User: The target is muscle-like parvalbumin from Elgaria multicarinata webbii: MAMTDLFNAADIKKAVEAFSAPGSFNHQKFFVMVGMKKKTPEELKKIYDFLDRDQSGVLEEEEIISLLRNFSPEGRILTAAETKAMMAAGDKDGDGKIGIEDFLTMMAEL

The starting nanobody, numbered sequentially like the target, is: DVQLQASGGGSVQAGGSLRLSCVASQNVSRFKLIGWYRQVPGSQRERVALIFRGQIDYAGSVEGRFTISRDNAKNSIYLQMNNLKPEDSAVYYCRALLDGLYWGQGTQVTVSS

Folding the sequences together gives this model.
Amino acid sequence: MAMTDLFNAADIKKAVEAFSAPGSFNHQKFFVMVGMKKKTPEELKKIYDFLDRDQSGVLEEEEIISLLRNFSPEGRILTAAETKAMMAAGDKDGDGKIGIEDFLTMMAEL
Amino acid sequence: DVQLQASGGGSVQAGGSLRLSCVASQNVSRFKLIGWYRQVPGSQRERVALIFRGQIDYAGSVEGRFTISRDNAKNSIYLQMNNLKPEDSAVYYCRALLDGLYWGQGTQVTVSS
């Protein structure tokens, strides 16, 4: 499965470019721009599995830092502050990871 | 602020049925995410059924046996559980997202073999 099977390539490019400046990233706006609000639970589970690159069952800091790069090879690495902000929003139980339930909640909040 | 009151648990023989209810203090049609979860002692809560963006999702272990539904007039969310198995024994919780994430109190389901 390729990311372009789940997302419009032009939407990805536009979204990644919108947050190219370090410190500018907002995960809610990014996810809206790539079309996450239109995704079904089945599609969201597939996207989650794609982002979970080591198939650990959770999204860890490494996956969050590289979020833009996972969508596009030209994506920058998130700053520590940006990574922390997204982790804090998604990690409801404070274990330093975003599980599938955390992810679905984040998507429902868009 | 949302209050969720779950009920309908009990003891039943394997193969039997139960219907869980969750009454909300808000209009259930406004919830962004609605689900039933269950927990066995020593384990994490697991999602059993979910209503999200007009779609219903079930855990594989209950698909075909459980049905989630809602009744907007009664501000209620239901879980109809058919063909119950001993491994379905757990505390069941309803969960909803509106302006925050809310849990109901648990209701115990015990299935004897």

Advisor: All structures and binding changes described here are a computational model's predictions, not observations.

User: What does R53→D/R95→Q do to the nanobody?

Advisor: It is predicted to be very harmful. Binder R53, in CDR2, hydrogen-bonds to the backbone of target M36, K37, K39 and M107, while R95, in CDR3, forms a salt bridge with target E101. Aspartate cannot donate those bonds and glutamine lacks the charge, which may explain why the variant has no reliable placement.

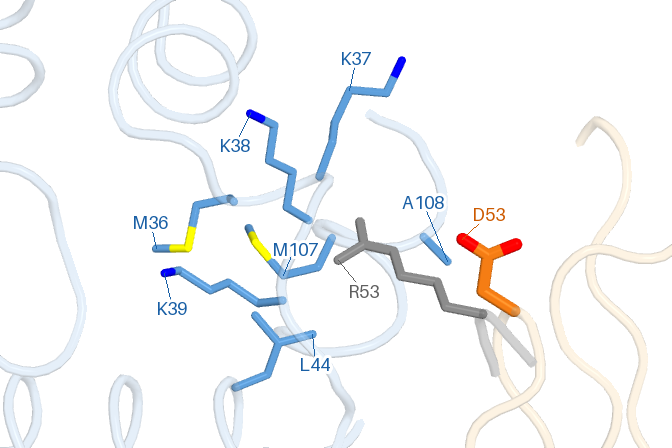
R53→D overlaid on the starting pose, with the old side chain gray, the new orange, and target residues including M36, K37, K39 and M107 blue. Dashes in these pictures mark polar contacts in a single prediction; the text follows the consensus of the predictions, so the two can differ.

User: And R53→Q/L97→R?

Advisor: This scores far below the parent, still the starting design. Glutamine donates hydrogen bonds but has less reach than arginine, and CDR3's L97 trades its packing against target T105 and A108 for a long, charged side chain. The new contacts are uncertain.

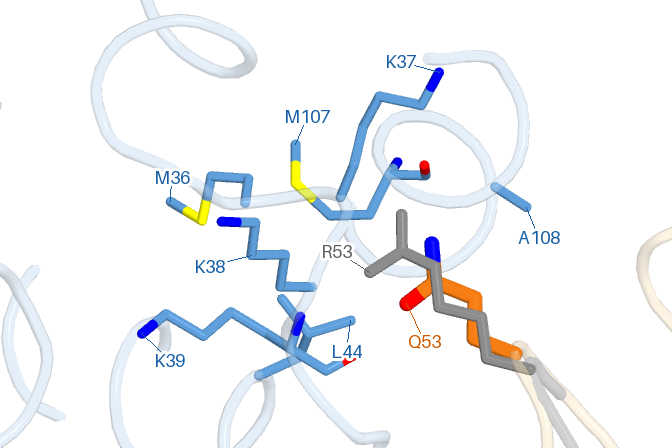
R53→Q on the parent's pose, near target M36, K37, K39 and M107.

User: What about K32→R/R53→F?

Advisor: Predicted binding is much weaker, with no dependable pose. K32, in CDR1, only grazes target A108, and arginine keeps its charge. The likelier cause is phenylalanine, whose ring cannot donate hydrogen bonds to the target backbone.

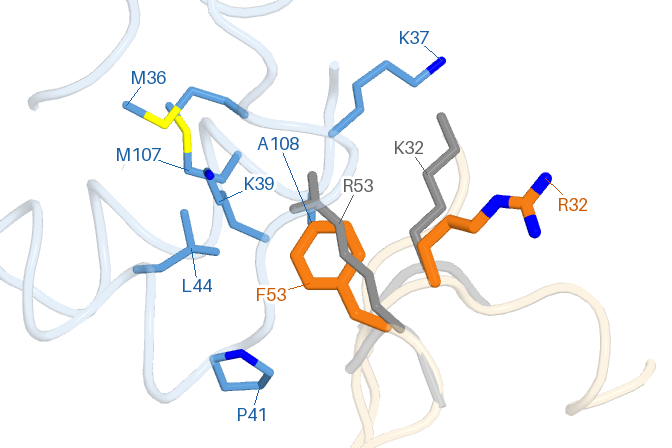
K32→R/R53→F on the parent's pose, near target K37, M107 and A108.

User: How does L33→N/L50→N fare?

Advisor: The predicted effect is strongly negative. CDR1's L33 rests against target A108, and CDR2's L50 brushes target L104. Polar asparagines probably suit this nonpolar patch poorly, though no clear binding arrangement emerges to show it.

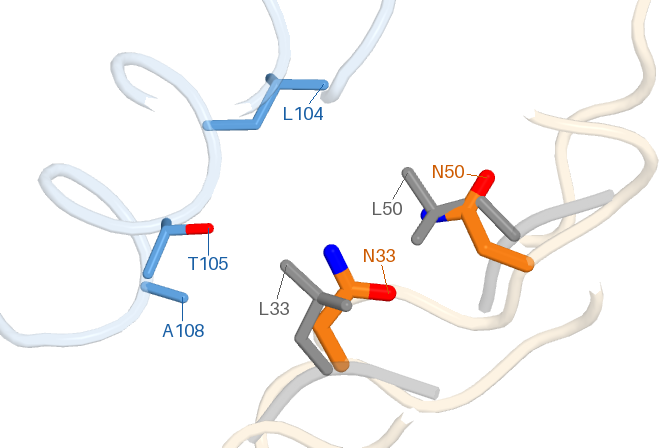
L33→N/L50→N on the parent's pose, beside target L104, T105 and A108.

User: Next is F52→D/R53→W/L97→Y.

Advisor: It is computed to be highly unfavorable, and its placement is uncertain. Binder F52 nestles among target P41, L44, M107 and A108, where burying aspartate should be costly. Bulky rings also replace R53 and L97, so the blame cannot be divided.

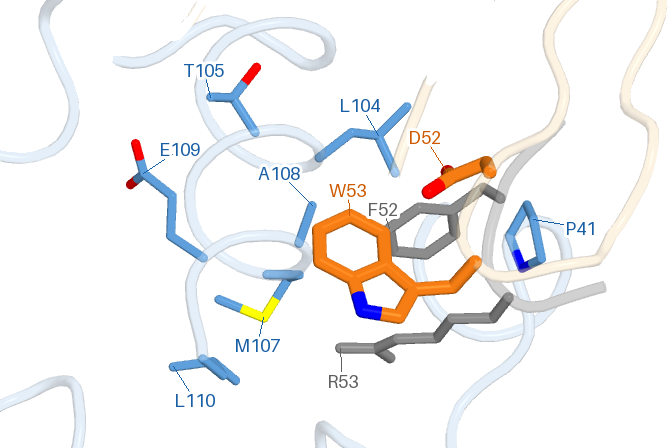
F52→D/R53→W on the parent's pose, near target P41, M107 and A108.

User: And F52→M/R53→Q?

Advisor: This step scores far below the parent and yields no trustworthy pose. Methionine keeps binder position 52 hydrophobic, so losing R53's backbone bonds is the more plausible cause, although neither change is tested alone.

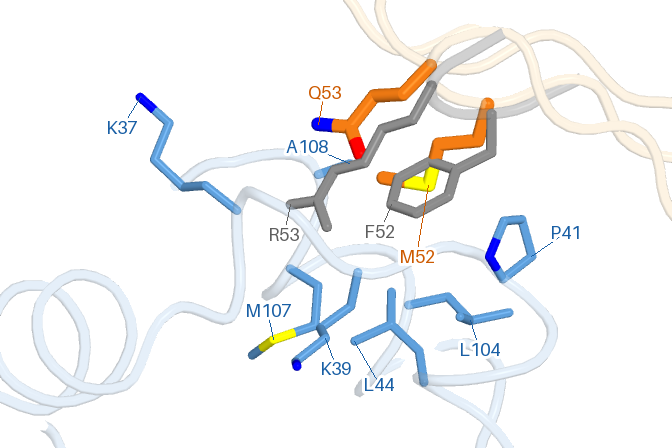
F52→M/R53→Q on the parent's pose, near target K37, P41, L44 and M107.

User: What happens with G54→E/Q55→G/D57→E?

Advisor: It is predicted to be very harmful. In the parent's CDR2, G54 has no steady contact, Q55 lies against target T40 and P41, and D57 pairs with target K45. Relocating glycine and adding negative charge may disturb the loop, but the resulting geometry is unclear.

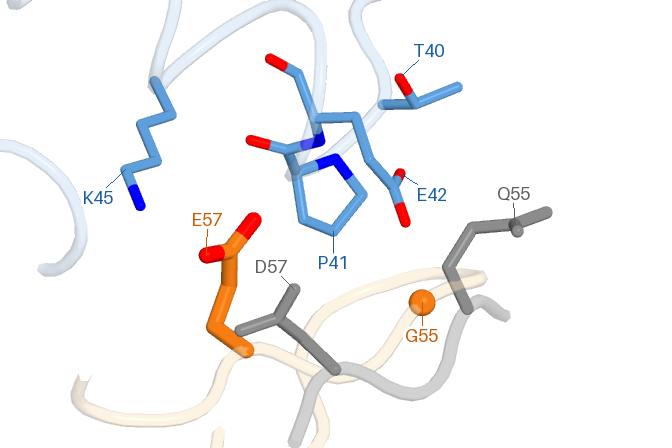
Q55→G/D57→E with target T40, P41, E42 and K45.

User: How about K32→Y/Q55→N?

Advisor: Predicted binding is far weaker. A large ring replaces a lysine that only skims target A108, and the amide beside target T40 and P41 shortens. Tyrosine might crowd the interface, but without a reliable pose the contacts do not settle it.

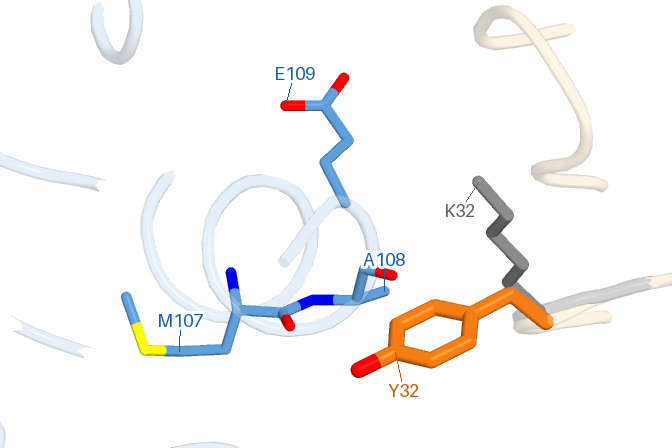
K32→Y on the parent's pose, beside target M107, A108 and E109.

User: What does L33→I/I56→A/D57→M do?

Advisor: It is predicted to be helpful, and becomes the parent. Binder I33 keeps the contact with target A108 and adds L104. M57 gives up aspartate's salt bridge with target K45 to lie against P41 and E42, and binder R47 no longer sits near the like-charged K45. Position 56 has no steady contact before or after. Better packing and less repulsion plausibly outweigh the lost bridge, but no single change can take the credit.

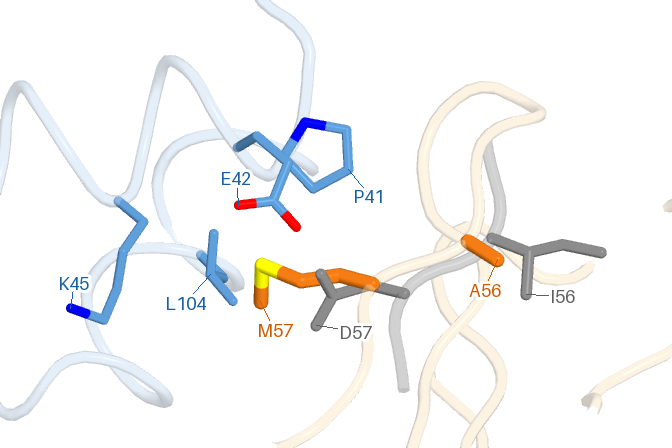
I56→A/D57→M with target P41, E42 and K45.

User: And F52→M/Q55→N on that parent?

Advisor: The predicted effect is positive, so both are carried forward. Binder M52 touches target P41, L44, M107 and A108, as phenylalanine does, and N55 retains target T40 and P41. The unchanged partners do not explain the gain, though flexible methionine may fit more closely. Both changes also appear in poorly scoring steps, with other companions and a different parent.

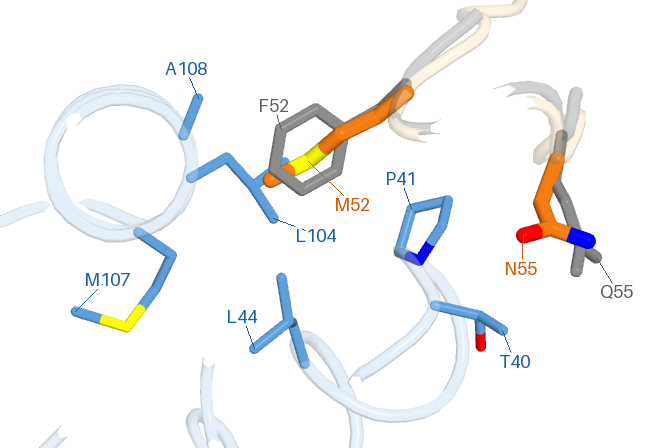
F52→M/Q55→N with target T40, P41, L44, M107 and A108.

User: Next is L50→W/N55→W/R95→Y.

Advisor: This is computed to be strongly unfavorable, with no convincing placement. Binder L50 and N55 both meet target P41 in the parent, where two tryptophans may not fit. Tyrosine also cannot replace R95's salt bridge with target E101.

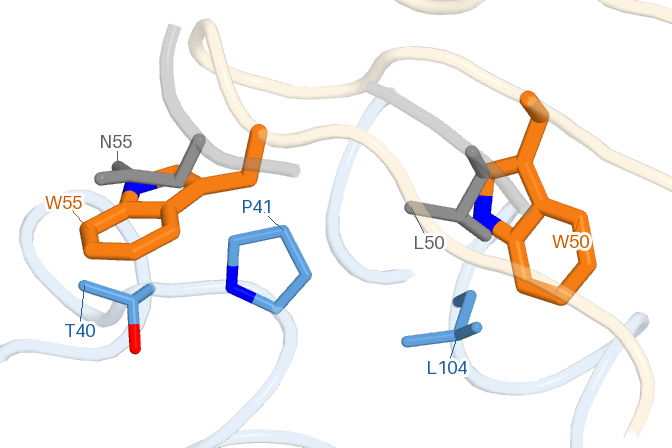
L50→W/N55→W with target T40, P41 and L104.

User: What about L50→E/N55→V?

Advisor: It scores far below the parent. Binder E50 loses leucine's contact with target P41, while V55 keeps P41 but loses T40. Binder M52 gains target L104, but I33 lets go of it, and framework Y37 loses its hydrogen bond and packing with target E101. A charge at a nonpolar site may be unsettling the wider interface.

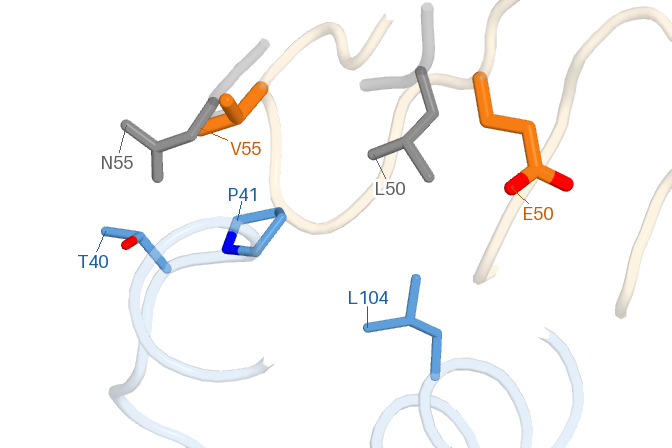
L50→E/N55→V with target T40, P41 and L104.

User: And R53→Y/M57→E?

Advisor: The predicted effect is strongly negative, and the pose is uncertain. Tyrosine is unlikely to reproduce arginine's network of backbone bonds, and glutamate puts negative charge where methionine touches target P41 and the acidic E42.

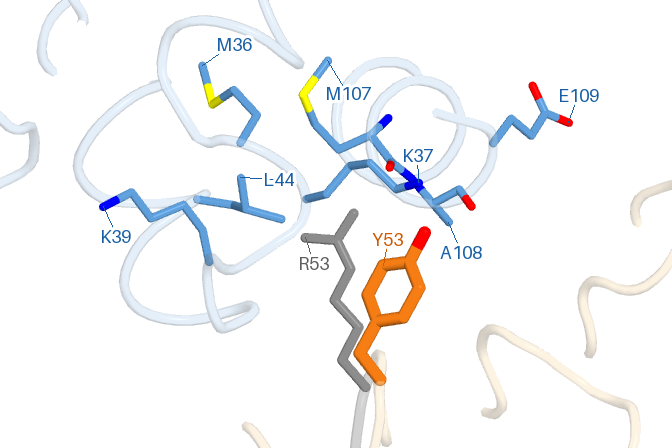
R53→Y on the parent's pose, near target M36, K37, K39 and M107.

User: How does M52→L/M57→G fare?

Advisor: Predicted binding is much weaker. Binder L52 keeps target L44 and A108 but loses P41 and M107, and G57 hardly reaches P41. Binder R53, though unchanged, loses its bonds to the backbone of target M36, K37 and K39 while gaining one to A108. This suggests that neighboring packing helps position the arginine.

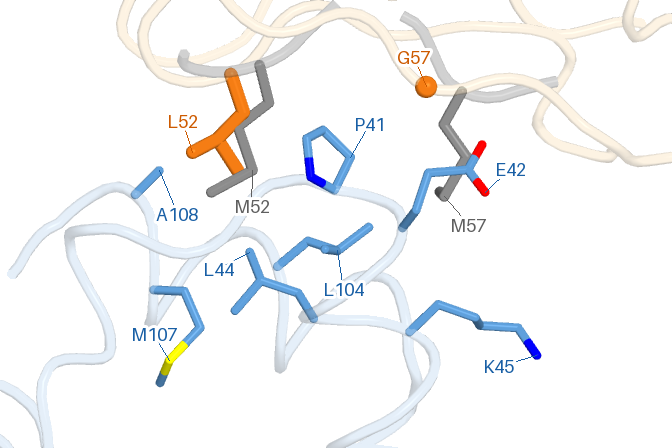
M52→L/M57→G with target P41, E42, L44, M107 and A108.

User: What happens with M52→F/N55→Q/M57→D?

Advisor: Restoring these starting residues is predicted to be very harmful. Binder F52 keeps the same partners, but Q55 loses target P41. D57 touches P41 and regains the bridge to target K45, yet sits near the like-charged E42, while binder R47 again approaches K45. Those repulsions may outweigh the bridge.

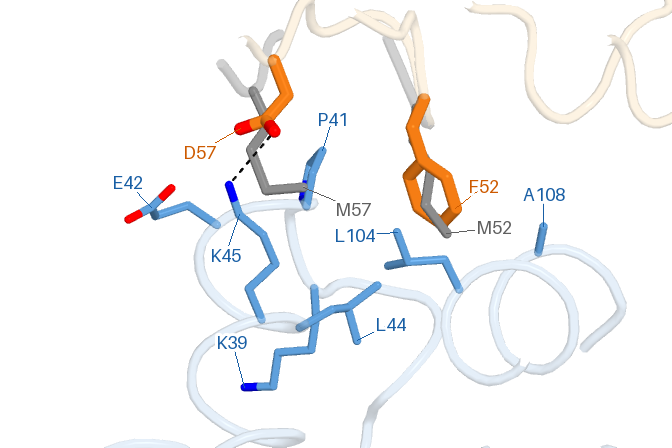
M52→F/M57→D with target P41, E42, L44 and K45.

User: And I33→L/N55→W?

Advisor: It is computed to be unfavorable, so the parent stays. Binder L33 still meets target L104 and A108, and W55 still meets target T40 and P41. Side-chain shape may matter, but the contacts do not explain the drop.

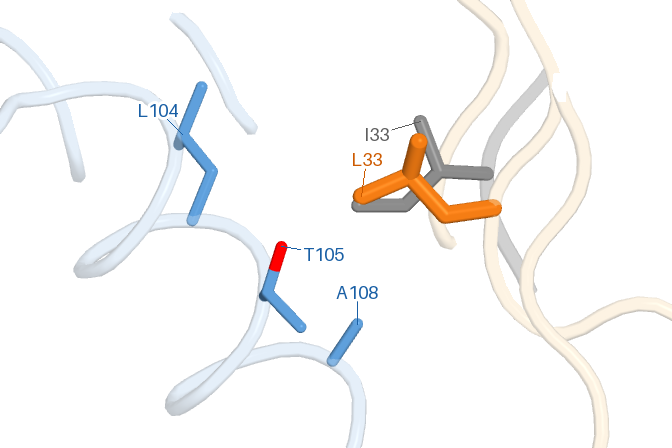
I33→L with target L104, T105 and A108.

User: Which design is best overall, and what does this target want?

Advisor: The best carries L33→I/F52→M/Q55→N/I56→A/D57→M, with predicted binding far stronger than the start's: DVQLQASGGGSVQAGGSLRLSCVASQNVSRFKIIGWYRQVPGSQRERVALIMRGNAMYAGSVEGRFTISRDNAKNSIYLQMNNLKPEDSAVYYCRALLDGLYWGQGTQVTVSS

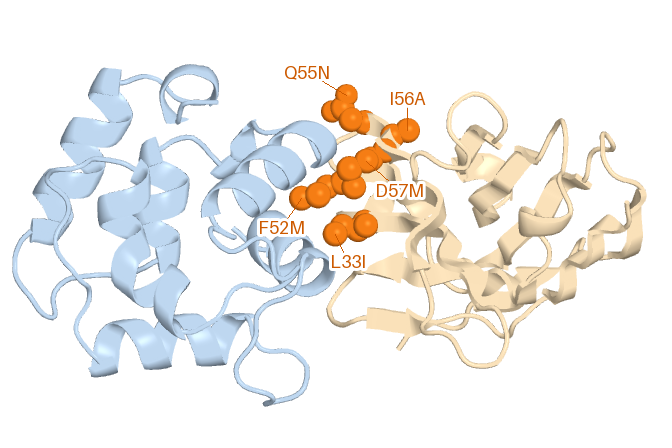
The final complex, with the target pale blue, the binder pale orange and the changed side chains as orange spheres.

The predictions favor arginine at binder position 53, bonding to the backbone of target M36, K37, K39 and M107. Every step replacing it scores far lower, though always alongside other changes.

Around it, they favor hydrophobic side chains: binder M52 among target P41, L44, M107 and A108, binder L50 and M57 against target P41, and binder I33 and L97 along the target helix bearing L104, T105 and A108. A compact amide, binder N55, suits target T40 and P41, while binder Y37, R47 and R95 supply a hydrogen bond and positive charges for target E101.

They disfavor combinations that put polar or acidic residues at binder positions 33, 50 or 52, an acid or glycine at 57, or large rings at 32, 50 or 55.